# Antibody mutations against a DUF1573 domain protein

An arginine in a loop of the target meets both chains of the starting antibody: the light chain pairs with its charge, and the heavy chain hydrogen-bonds to its backbone. The target is a DUF1573 domain-containing protein from Saprospiraceae, and the sequence shown may be one domain of it.

Target sequence: MKIGPVKFGDVEEYTIEFTNTGKNDFKIFHLEGGCICTEPTDWSRGAVKPGEKGFIKFKFDSAQAKVDPAYSSSLNIYGNVPDDMIIYDIEANVTK

Starting antibody Fv: VH: QITLKESGPTLVKPTQTLTLTCTFSGFSLATTPGMESWIRQPPGKALEWLASILQPDLKFYNPSLKSRLTVTKDTSKNQVVLTMTNMDPVDTATYYCARDDLYALEYWGQGTLVTVSS VL: DIQMTQSPSSLSTSVGDRVTITCRASQDIKKFLAWYQQKPGKAPKLLIYDASNLQSGVASRFSGSGSGTDFTFTISSLQPEDVATYFCQQDLKLPWTFGQGTKLEIK

In silico complex, binder last:
Amino acid sequence: MKIGPVKFGDVEEYTIEFTNTGKNDFKIFHLEGGCICTEPTDWSRGAVKPGEKGFIKFKFDSAQAKVDPAYSSSLNIYGNVPDDMIIYDIEANVTK
Amino acid sequence: QITLKESGPTLVKPTQTLTLTCTFSGFSLATTPGMESWIRQPPGKALEWLASILQPDLKFYNPSLKSRLTVTKDTSKNQVVLTMTNMDPVDTATYYCARDDLYALEYWGQGTLVTVSS
Amino acid sequence: DIQMTQSPSSLSTSVGDRVTITCRASQDIKKFLAWYQQKPGKAPKLLIYDASNLQSGVASRFSGSGSGTDFTFTISSLQPEDVATYFCQQDLKLPWTFGQGTKLEIK
């Protein structure tokens, strides 16, 4: 996901919508940001059934990042998936 | 039908290492996704989360206790094991294992009181 | 760490009365809140998850409401078997933290 421009010092909130394309119910047991700049704030609770949509909301606090047209961050999604974790990459355009 | 049972010593001395085992019945840890947790309750005090494990390689620890805790999952034995080093009298508590199946901690063991005393 | 503060710490009331217990989080936890019942010498039992959803098999006299930092747990008509300690838990951020509990007694 690409976000921005975000002026350094600003906090912006974003929503990711996803679809469970698998055969089984999907549950997020826990969700963390890859850095303190990226903070999950809400997500789909319980099971997201096959073919159904879920969501993840997060804040990006650019004061915890740096000015960079392509600042790299992530969301670490811990769920009932084969590898137990999905890393969702975020690229932020942080401006002065 | 699903049951969790804690087992291990009820009395340990200061500085010793505590090992507690949670045994699951009524389902298979190998085939049933879920997150298992260890939680303790000192007498008359709030519950304190210690550790959680989702898979053998995916573990979470309370930061205030992380250096003292190890959690492991053995799916062939249907067990989750907690090890806590350097026990102290302040660690006297009832220790519970619990499982988050869908929404929250739906399943709890009966708990085991561990007393730390010389 | 997110601190969870319950009020009151204890409550004594009569069978049939409406009981209200509050829980305040030290920061916004959206609806990431659960309520548990614990009887003396027993393990906690989940009653409410996601602030307001009744767990399967739990009596309909129990309910929860709120979001953000202020949450309420209600027993609409107190029964004798509801004598217990009740506590909240946040499950948004690690470490997951619990309220100190509210001891409920019958006069």

None of these antibodies has been made or assayed, so every structure and outcome is a computed prediction. Numbering runs sequentially along each chain and follows no antibody scheme. Each round mutates the running best, initially the starting Fv, and only a mutation that scores above it is carried forward.

## Round 1: Light-chain F32M

What happens when methionine replaces this CDR-L1 ring?

Prediction: F32M scores level with the running best. Methionine lies against target Asp42, Trp43 and Arg45 just as phenylalanine does, and heavy-chain Tyr103 adds packing against that arginine. Covering this patch apparently does not require an aromatic ring.

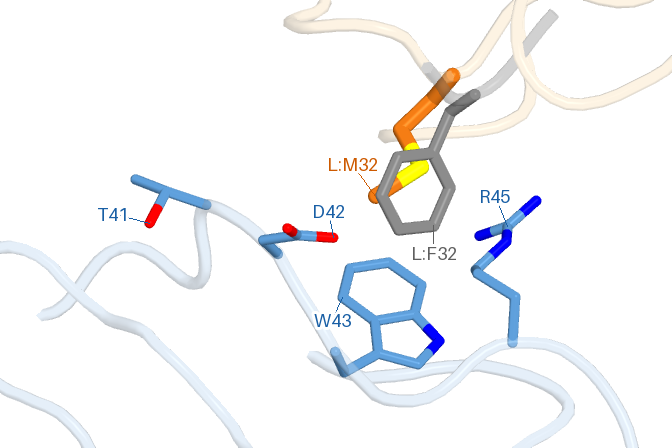
Light-chain F32M, with the old side chain gray, the new one orange, and target Thr41, Asp42, Trp43 and Arg45 blue. In every panel, a dashed line is a polar contact in that particular model; the text goes by what most predictions agree on, which may be fewer bonds.

## Round 2: Heavy-chain D101E

How does a longer acidic side chain fare in CDR-H3?

Prediction: D101E scores above the running best and is carried forward. Glutamate keeps the charge and adds a methylene group, but both residues only graze target Lys27 and Phe29. The contacts do not explain the gain.

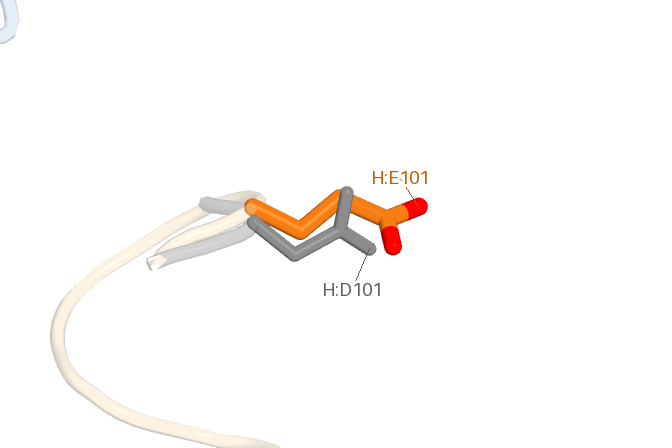
Heavy-chain D101E, with no target residue near enough to be drawn.

## Round 3: Light-chain L92Q

What follows from exchanging a CDR-L3 leucine for a polar amide?

Prediction: L92Q is inferior by the score and is dropped. Leucine rests against target Trp43, whereas glutamine gives up that contact and forms a backbone hydrogen bond with target Arg45.

The pose also shifts. Heavy-chain Gln55, Leu58 and Tyr103 gain contacts with target Tyr78, His30 and Asp25, respectively, while heavy-chain Leu54, Leu58 and Phe60 lose theirs with target Gly79, Asp84 and Tyr78. Nonpolar contact with the tryptophan may help hold the antibody's orientation.

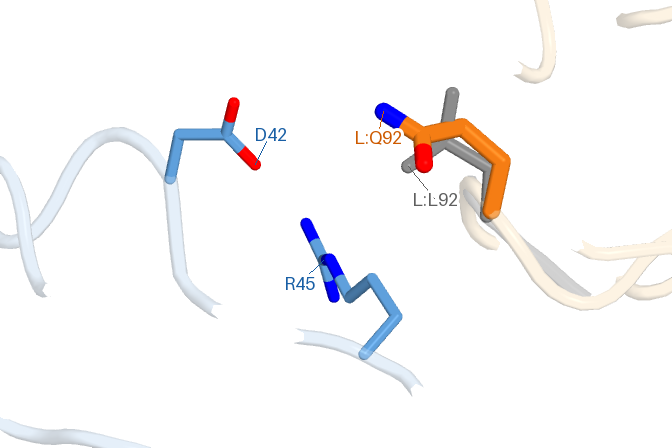
Light-chain L92Q near target Asp42 and Arg45, with the old binder superimposed on the new pose.

## Round 4: Heavy-chain P56A

What does alanine do in place of a CDR-H2 proline?

Prediction: P56A is superior by the score and joins the running best. Proline has no lasting contact with the target, while alanine touches target Asp83 and Asp84 and makes a backbone hydrogen bond to the latter.

Heavy-chain Gln55 and Asp57 also gain backbone hydrogen bonds to target Asp84, the glutamine giving up its packing there. Heavy-chain Leu54 trades target Tyr78 and Gly79 for the same aspartate. Proline lacks a backbone NH and restricts loop shape, so removing it probably lets the loop turn its amides toward the acid.

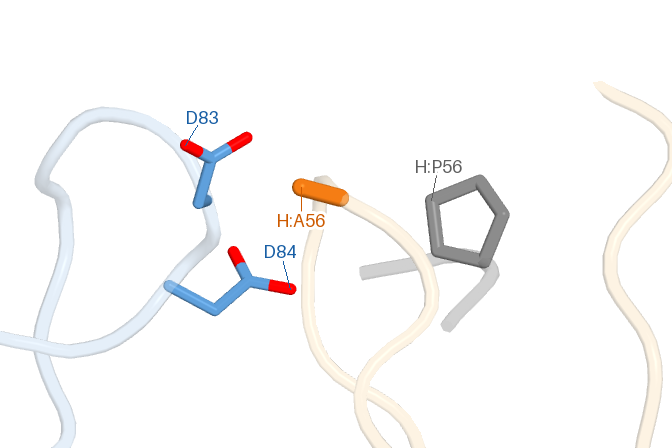
Heavy-chain P56A beside target Asp83 and Asp84, with the old binder superimposed on the new pose.

## Round 5: Light-chain K30Y

How does tyrosine compare with lysine at this CDR-L1 position?

Prediction: K30Y scores above the running best and is kept. Lysine touches target Thr41. Tyrosine retains that contact, leans against target Glu39, and hydrogen-bonds to target Glu39 and Lys59. Its rigid ring, tipped with a hydroxyl that can both donate and accept, plausibly suits these oppositely charged strand residues.

Elsewhere, light-chain Phe32 gains contact with target Thr41, and heavy-chain Asp100 loses its salt bridge to target Lys27.

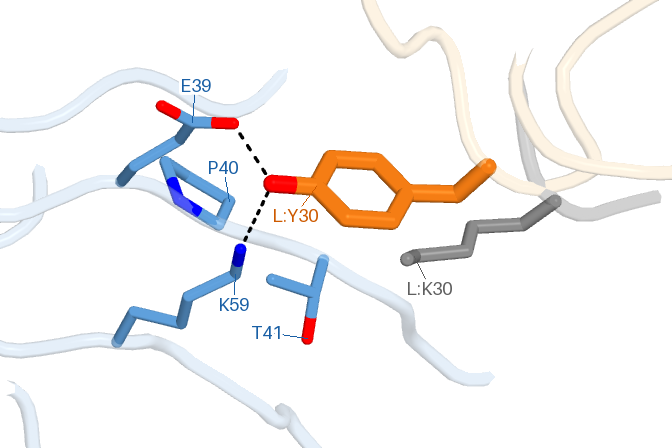
Light-chain K30Y with target Glu39, Pro40, Thr41 and Lys59.

## Round 6: Heavy-chain F60L

What is the effect of trading a CDR-H2 phenylalanine for leucine?

Prediction: F60L ties with the running best. Phenylalanine spans target His30 and Tyr78, but leucine reaches only the tyrosine. Heavy-chain Leu54 now touches that tyrosine too, which may offset the loss.

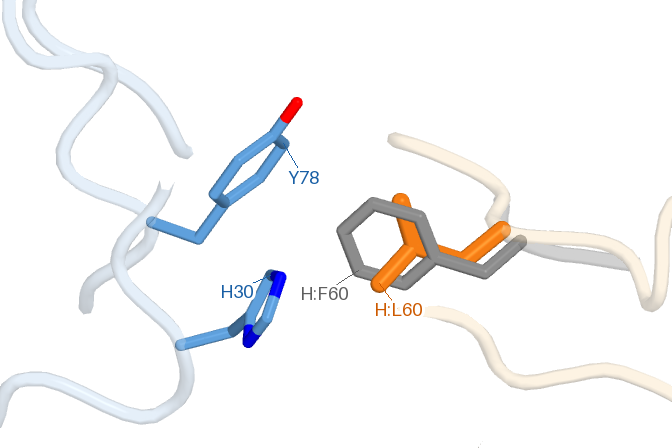
Heavy-chain F60L with target His30 and Tyr78.

## Round 7: Heavy-chain L102D

How does the design respond to an acid in place of the CDR-H3 leucine?

Prediction: L102D scores about even with the running best. Leucine's packing against target Gly46 and Ala47 disappears, as does its main-chain hydrogen bond with the glycine. The backbone hydrogen bond to target Lys27 survives, and a negative charge near that lysine might compensate, although no salt bridge appears.

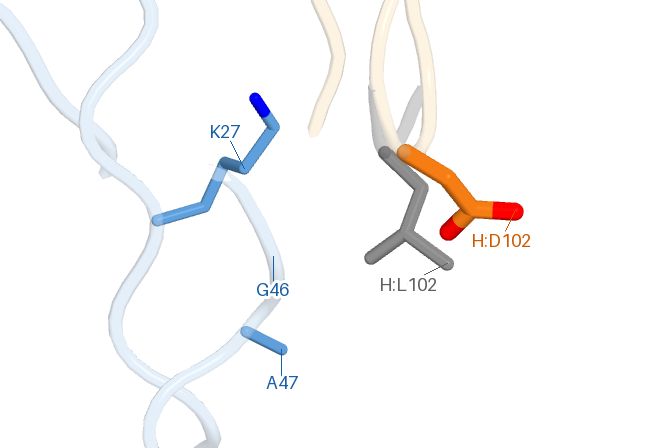
Heavy-chain L102D with target Lys27, Gly46 and Ala47.

## Round 8: Heavy-chain F60V

What if the CDR-H2 phenylalanine becomes a small, branched valine?

Prediction: By the score, F60V is on a par with the running best. Like leucine, valine loses target His30 and keeps target Tyr78, which heavy-chain Leu54 again contacts. The large ring seems dispensable.

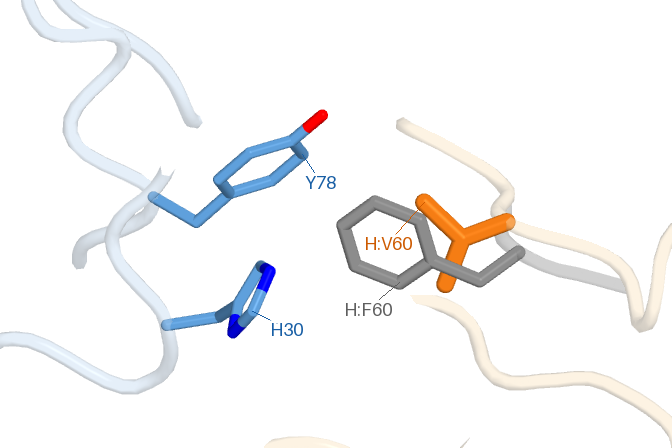
Heavy-chain F60V beside target His30 and Tyr78.

## Round 9: Light-chain F32Q

How does glutamine fare in place of the CDR-L1 phenylalanine?

Prediction: F32Q scores level with the running best. The ring lies across target Thr41, Asp42, Trp43 and Arg45. Glutamine still touches the tryptophan and hydrogen-bonds to the threonine's backbone, the aspartate and the arginine. Light-chain Asp50 also comes close to the like charge of target Asp42. The new bonds may roughly balance the lost packing and this repulsion.

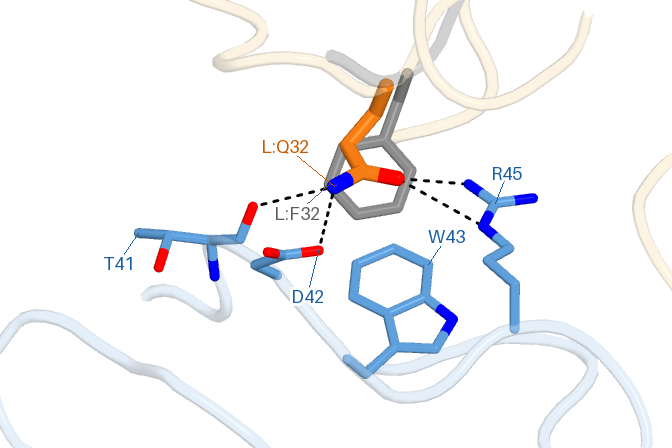
Light-chain F32Q with target Thr41, Asp42, Trp43 and Arg45.

## Round 10: Heavy-chain A56G

What comes of removing the methyl group from this CDR-H2 alanine?

Prediction: A56G is neither superior nor inferior by the score. Glycine loses the packing against target Asp83 and Asp84 but keeps the backbone hydrogen bond to the latter. This suggests that the backbone matters more here than the methyl group.

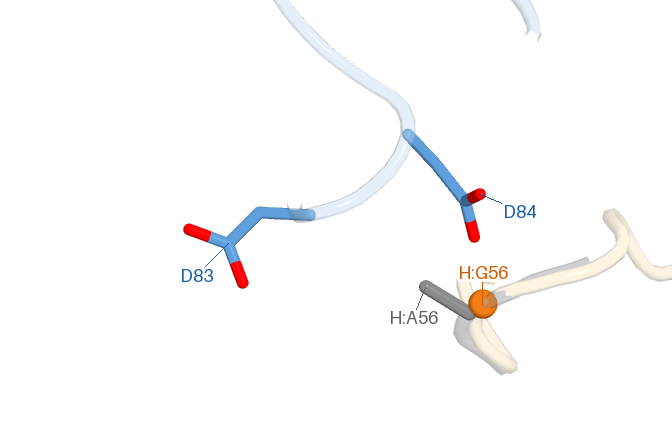
Heavy-chain A56G with target Asp83 and Asp84.

## Round 11: Heavy-chain A56S

What comes of adding a hydroxyl to the same alanine?

Prediction: A56S ties with the running best. Serine preserves alanine's contacts with target Asp83 and Asp84 and adds a side-chain hydrogen bond to the latter. That bond may only repay the cost of taking the hydroxyl away from water.

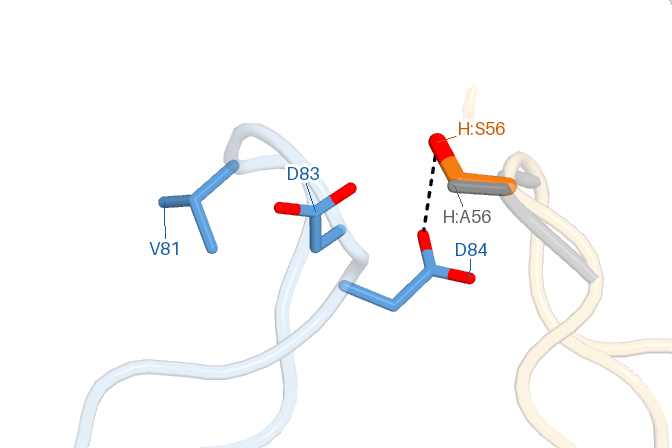
Heavy-chain A56S with target Val81, Asp83 and Asp84.

## Round 12: Heavy-chain A56V

How does the bulkier valine compare at this position?

Prediction: The score is essentially unchanged by A56V. Valine keeps the packing and backbone hydrogen bond with target Asp84 but loses target Asp83, while heavy-chain Leu54 regains target Tyr78. Alanine, glycine, serine and valine all have the backbone NH that proline lacks, a likely reason they fare alike.

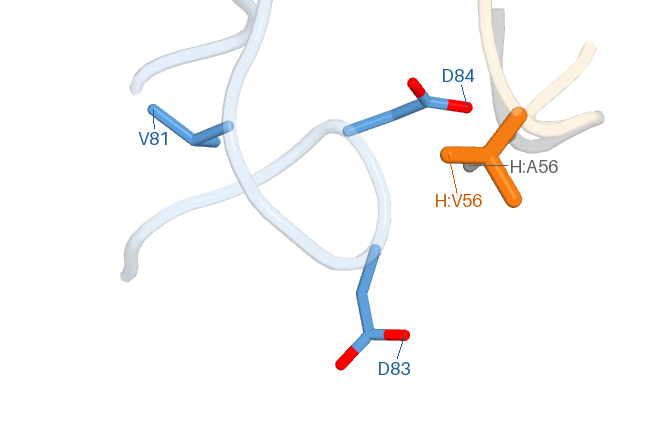
Heavy-chain A56V near target Val81, Asp83 and Asp84.

## Round 13: Heavy-chain D100N

What happens when this CDR-H3 aspartate becomes a neutral amide?

Prediction: D100N scores about the same as the running best. Aspartate rests against target Phe29, whereas asparagine only brushes it and target Lys27. Heavy-chain Leu102 also loses its main-chain hydrogen bond with target Gly46. The aspartate's salt bridge has been absent since round 5, so its charge may contribute little.

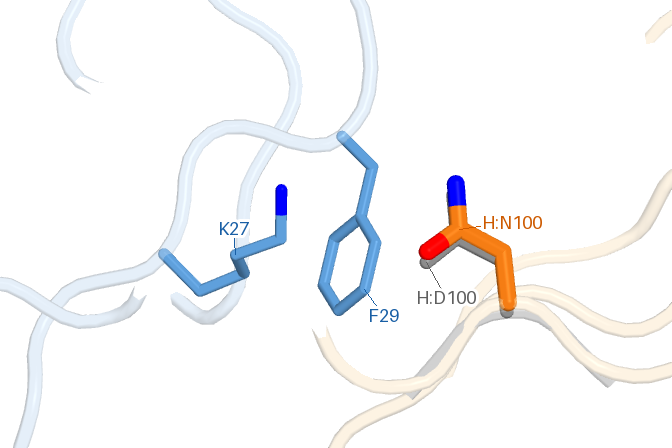
Heavy-chain D100N with target Lys27 and Phe29.

## Round 14: Heavy-chain L54H

What does histidine do in place of this CDR-H2 leucine?

Prediction: L54H scores far below the running best and is dropped. Leucine contacts target Phe29 and Asp84, while histidine keeps the phenylalanine but exchanges the aspartate for target Asn80.

Heavy-chain Ala56 loses contact with target Asp83, and both it and heavy-chain Asp57 lose their backbone hydrogen bonds to target Asp84. Those two aspartates now bring like charges close together. The rigid, polar ring probably disturbs the loop arrangement gained in round 4.

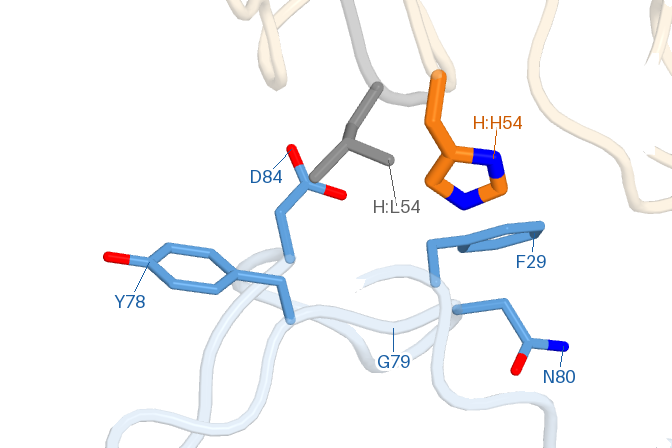
Heavy-chain L54H with target Phe29, Tyr78, Gly79, Asn80 and Asp84.

## Round 15: Light-chain D91W

What follows when tryptophan replaces the CDR-L3 aspartate?

Prediction: D91W is level with the running best by the score. The salt bridge to target Arg45 is lost, tryptophan finds no consistent partner, and heavy-chain Leu102 loses its main-chain bond with target Gly46. The contacts leave this tolerance largely unexplained, though light-chain Asp50 still pairs with the arginine and may suffice.

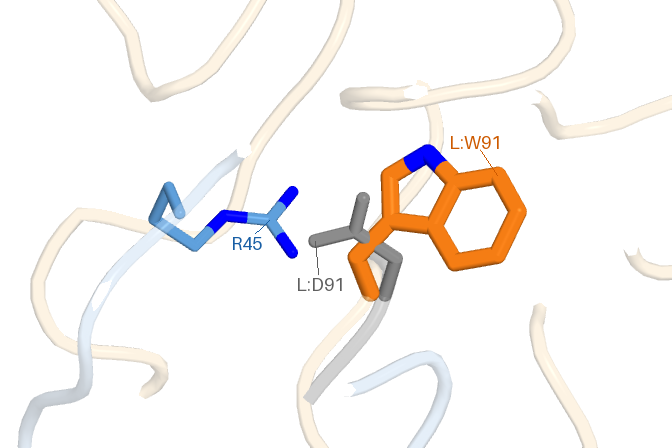
Light-chain D91W with target Arg45.

## Round 16: Light-chain K31Y

How does tyrosine fare in place of the other CDR-L1 lysine?

Prediction: K31Y scores even with the running best. Lysine forms a salt bridge with target Asp42, and tyrosine makes no persistent contact. The bridge may be worth little, as is common when water competes for the charges.

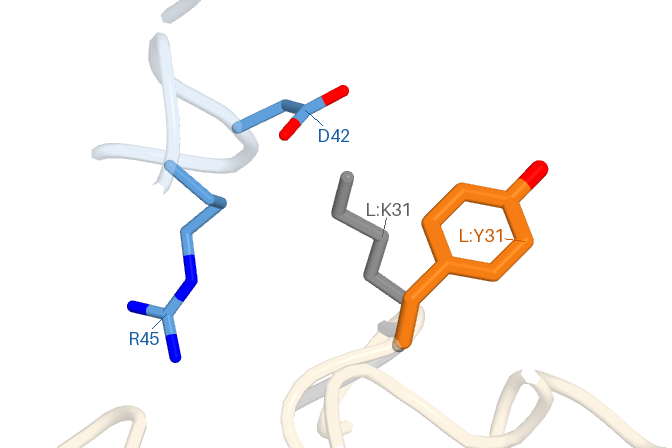
Light-chain K31Y with target Asp42 and Arg45.

## Round 17: Heavy-chain D100E

What is the effect of lengthening this CDR-H3 acid?

Prediction: D100E ties with the running best. Glutamate keeps aspartate's contact with target Phe29 and restores the salt bridge to target Lys27. Together with round 13, this suggests that the charge pair has little net value.

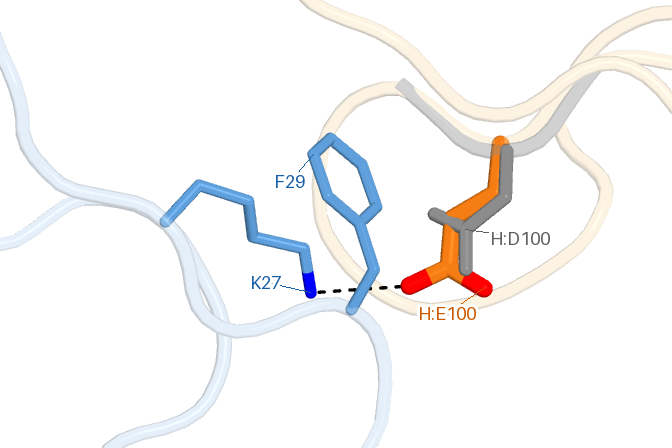
Heavy-chain D100E beside target Lys27 and Phe29.

## Round 18: Heavy-chain F60I

How does isoleucine compare with the CDR-H2 phenylalanine?

Prediction: F60I scores on a par with the running best. Isoleucine loses target His30 and keeps target Tyr78, which heavy-chain Leu54 also picks up. Light-chain Lys93 loses its salt bridge to target Glu39. As with leucine and valine, nonpolar contact with the tyrosine appears sufficient.

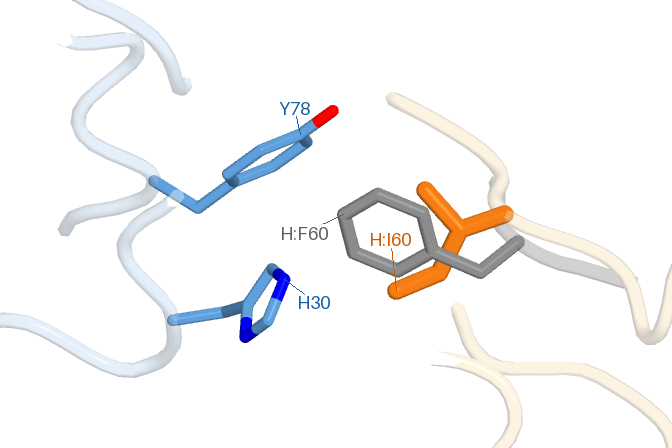
Heavy-chain F60I near target His30 and Tyr78.

## The overall best design

The best design combines heavy-chain P56A/D101E with light-chain K30Y. It scores far above the starting Fv, and its interface is modelled with confidence.

Final sequence: VH: QITLKESGPTLVKPTQTLTLTCTFSGFSLATTPGMESWIRQPPGKALEWLASILQADLKFYNPSLKSRLTVTKDTSKNQVVLTMTNMDPVDTATYYCARDELYALEYWGQGTLVTVSS VL: DIQMTQSPSSLSTSVGDRVTITCRASQDIYKFLAWYQQKPGKAPKLLIYDASNLQSGVASRFSGSGSGTDFTFTISSLQPEDVATYFCQQDLKLPWTFGQGTKLEIK

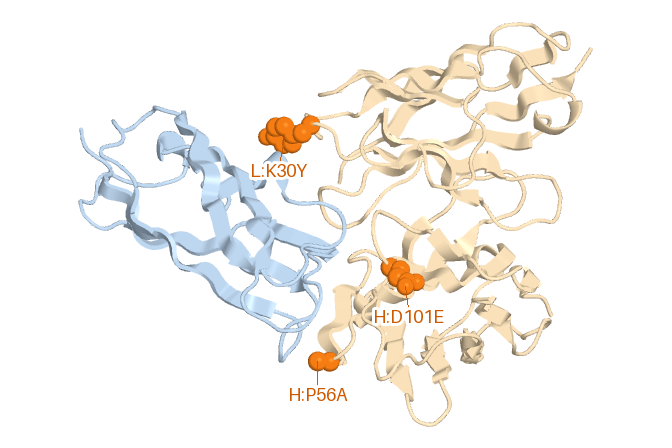
The whole final complex, with the target pale blue, the binder pale orange and the side chains that differ from the start as orange spheres.

## What this target wants from a binder

The predictions favor a CDR-H2 backbone that hydrogen-bonds to target Asp84 through heavy-chain residues 55 to 58. Alanine, glycine, serine and valine all suit heavy-chain position 56. Nearby, heavy-chain Leu54 is favored against target Phe29 and Asp84. Glutamate is preferred to aspartate at heavy-chain position 101, for no evident structural reason.

On the light chain, they favor tyrosine at position 30, linking target Glu39 and Lys59, and leucine at position 92, against target Trp43. Target Arg45 is held by light-chain Asp50 and Asp91 and heavy-chain Tyr103, although light-chain Asp91 can be replaced.

Other positions allow more choice when changed singly. Heavy-chain position 60 accepts several nonpolar side chains, light-chain position 32 accepts packing or hydrogen bonding, and neither heavy-chain position 100 nor light-chain position 31 needs its charge.

The choices to avoid, according to the predictions, are proline at heavy-chain position 56, glutamine at light-chain position 92 and, above all, histidine at heavy-chain position 54.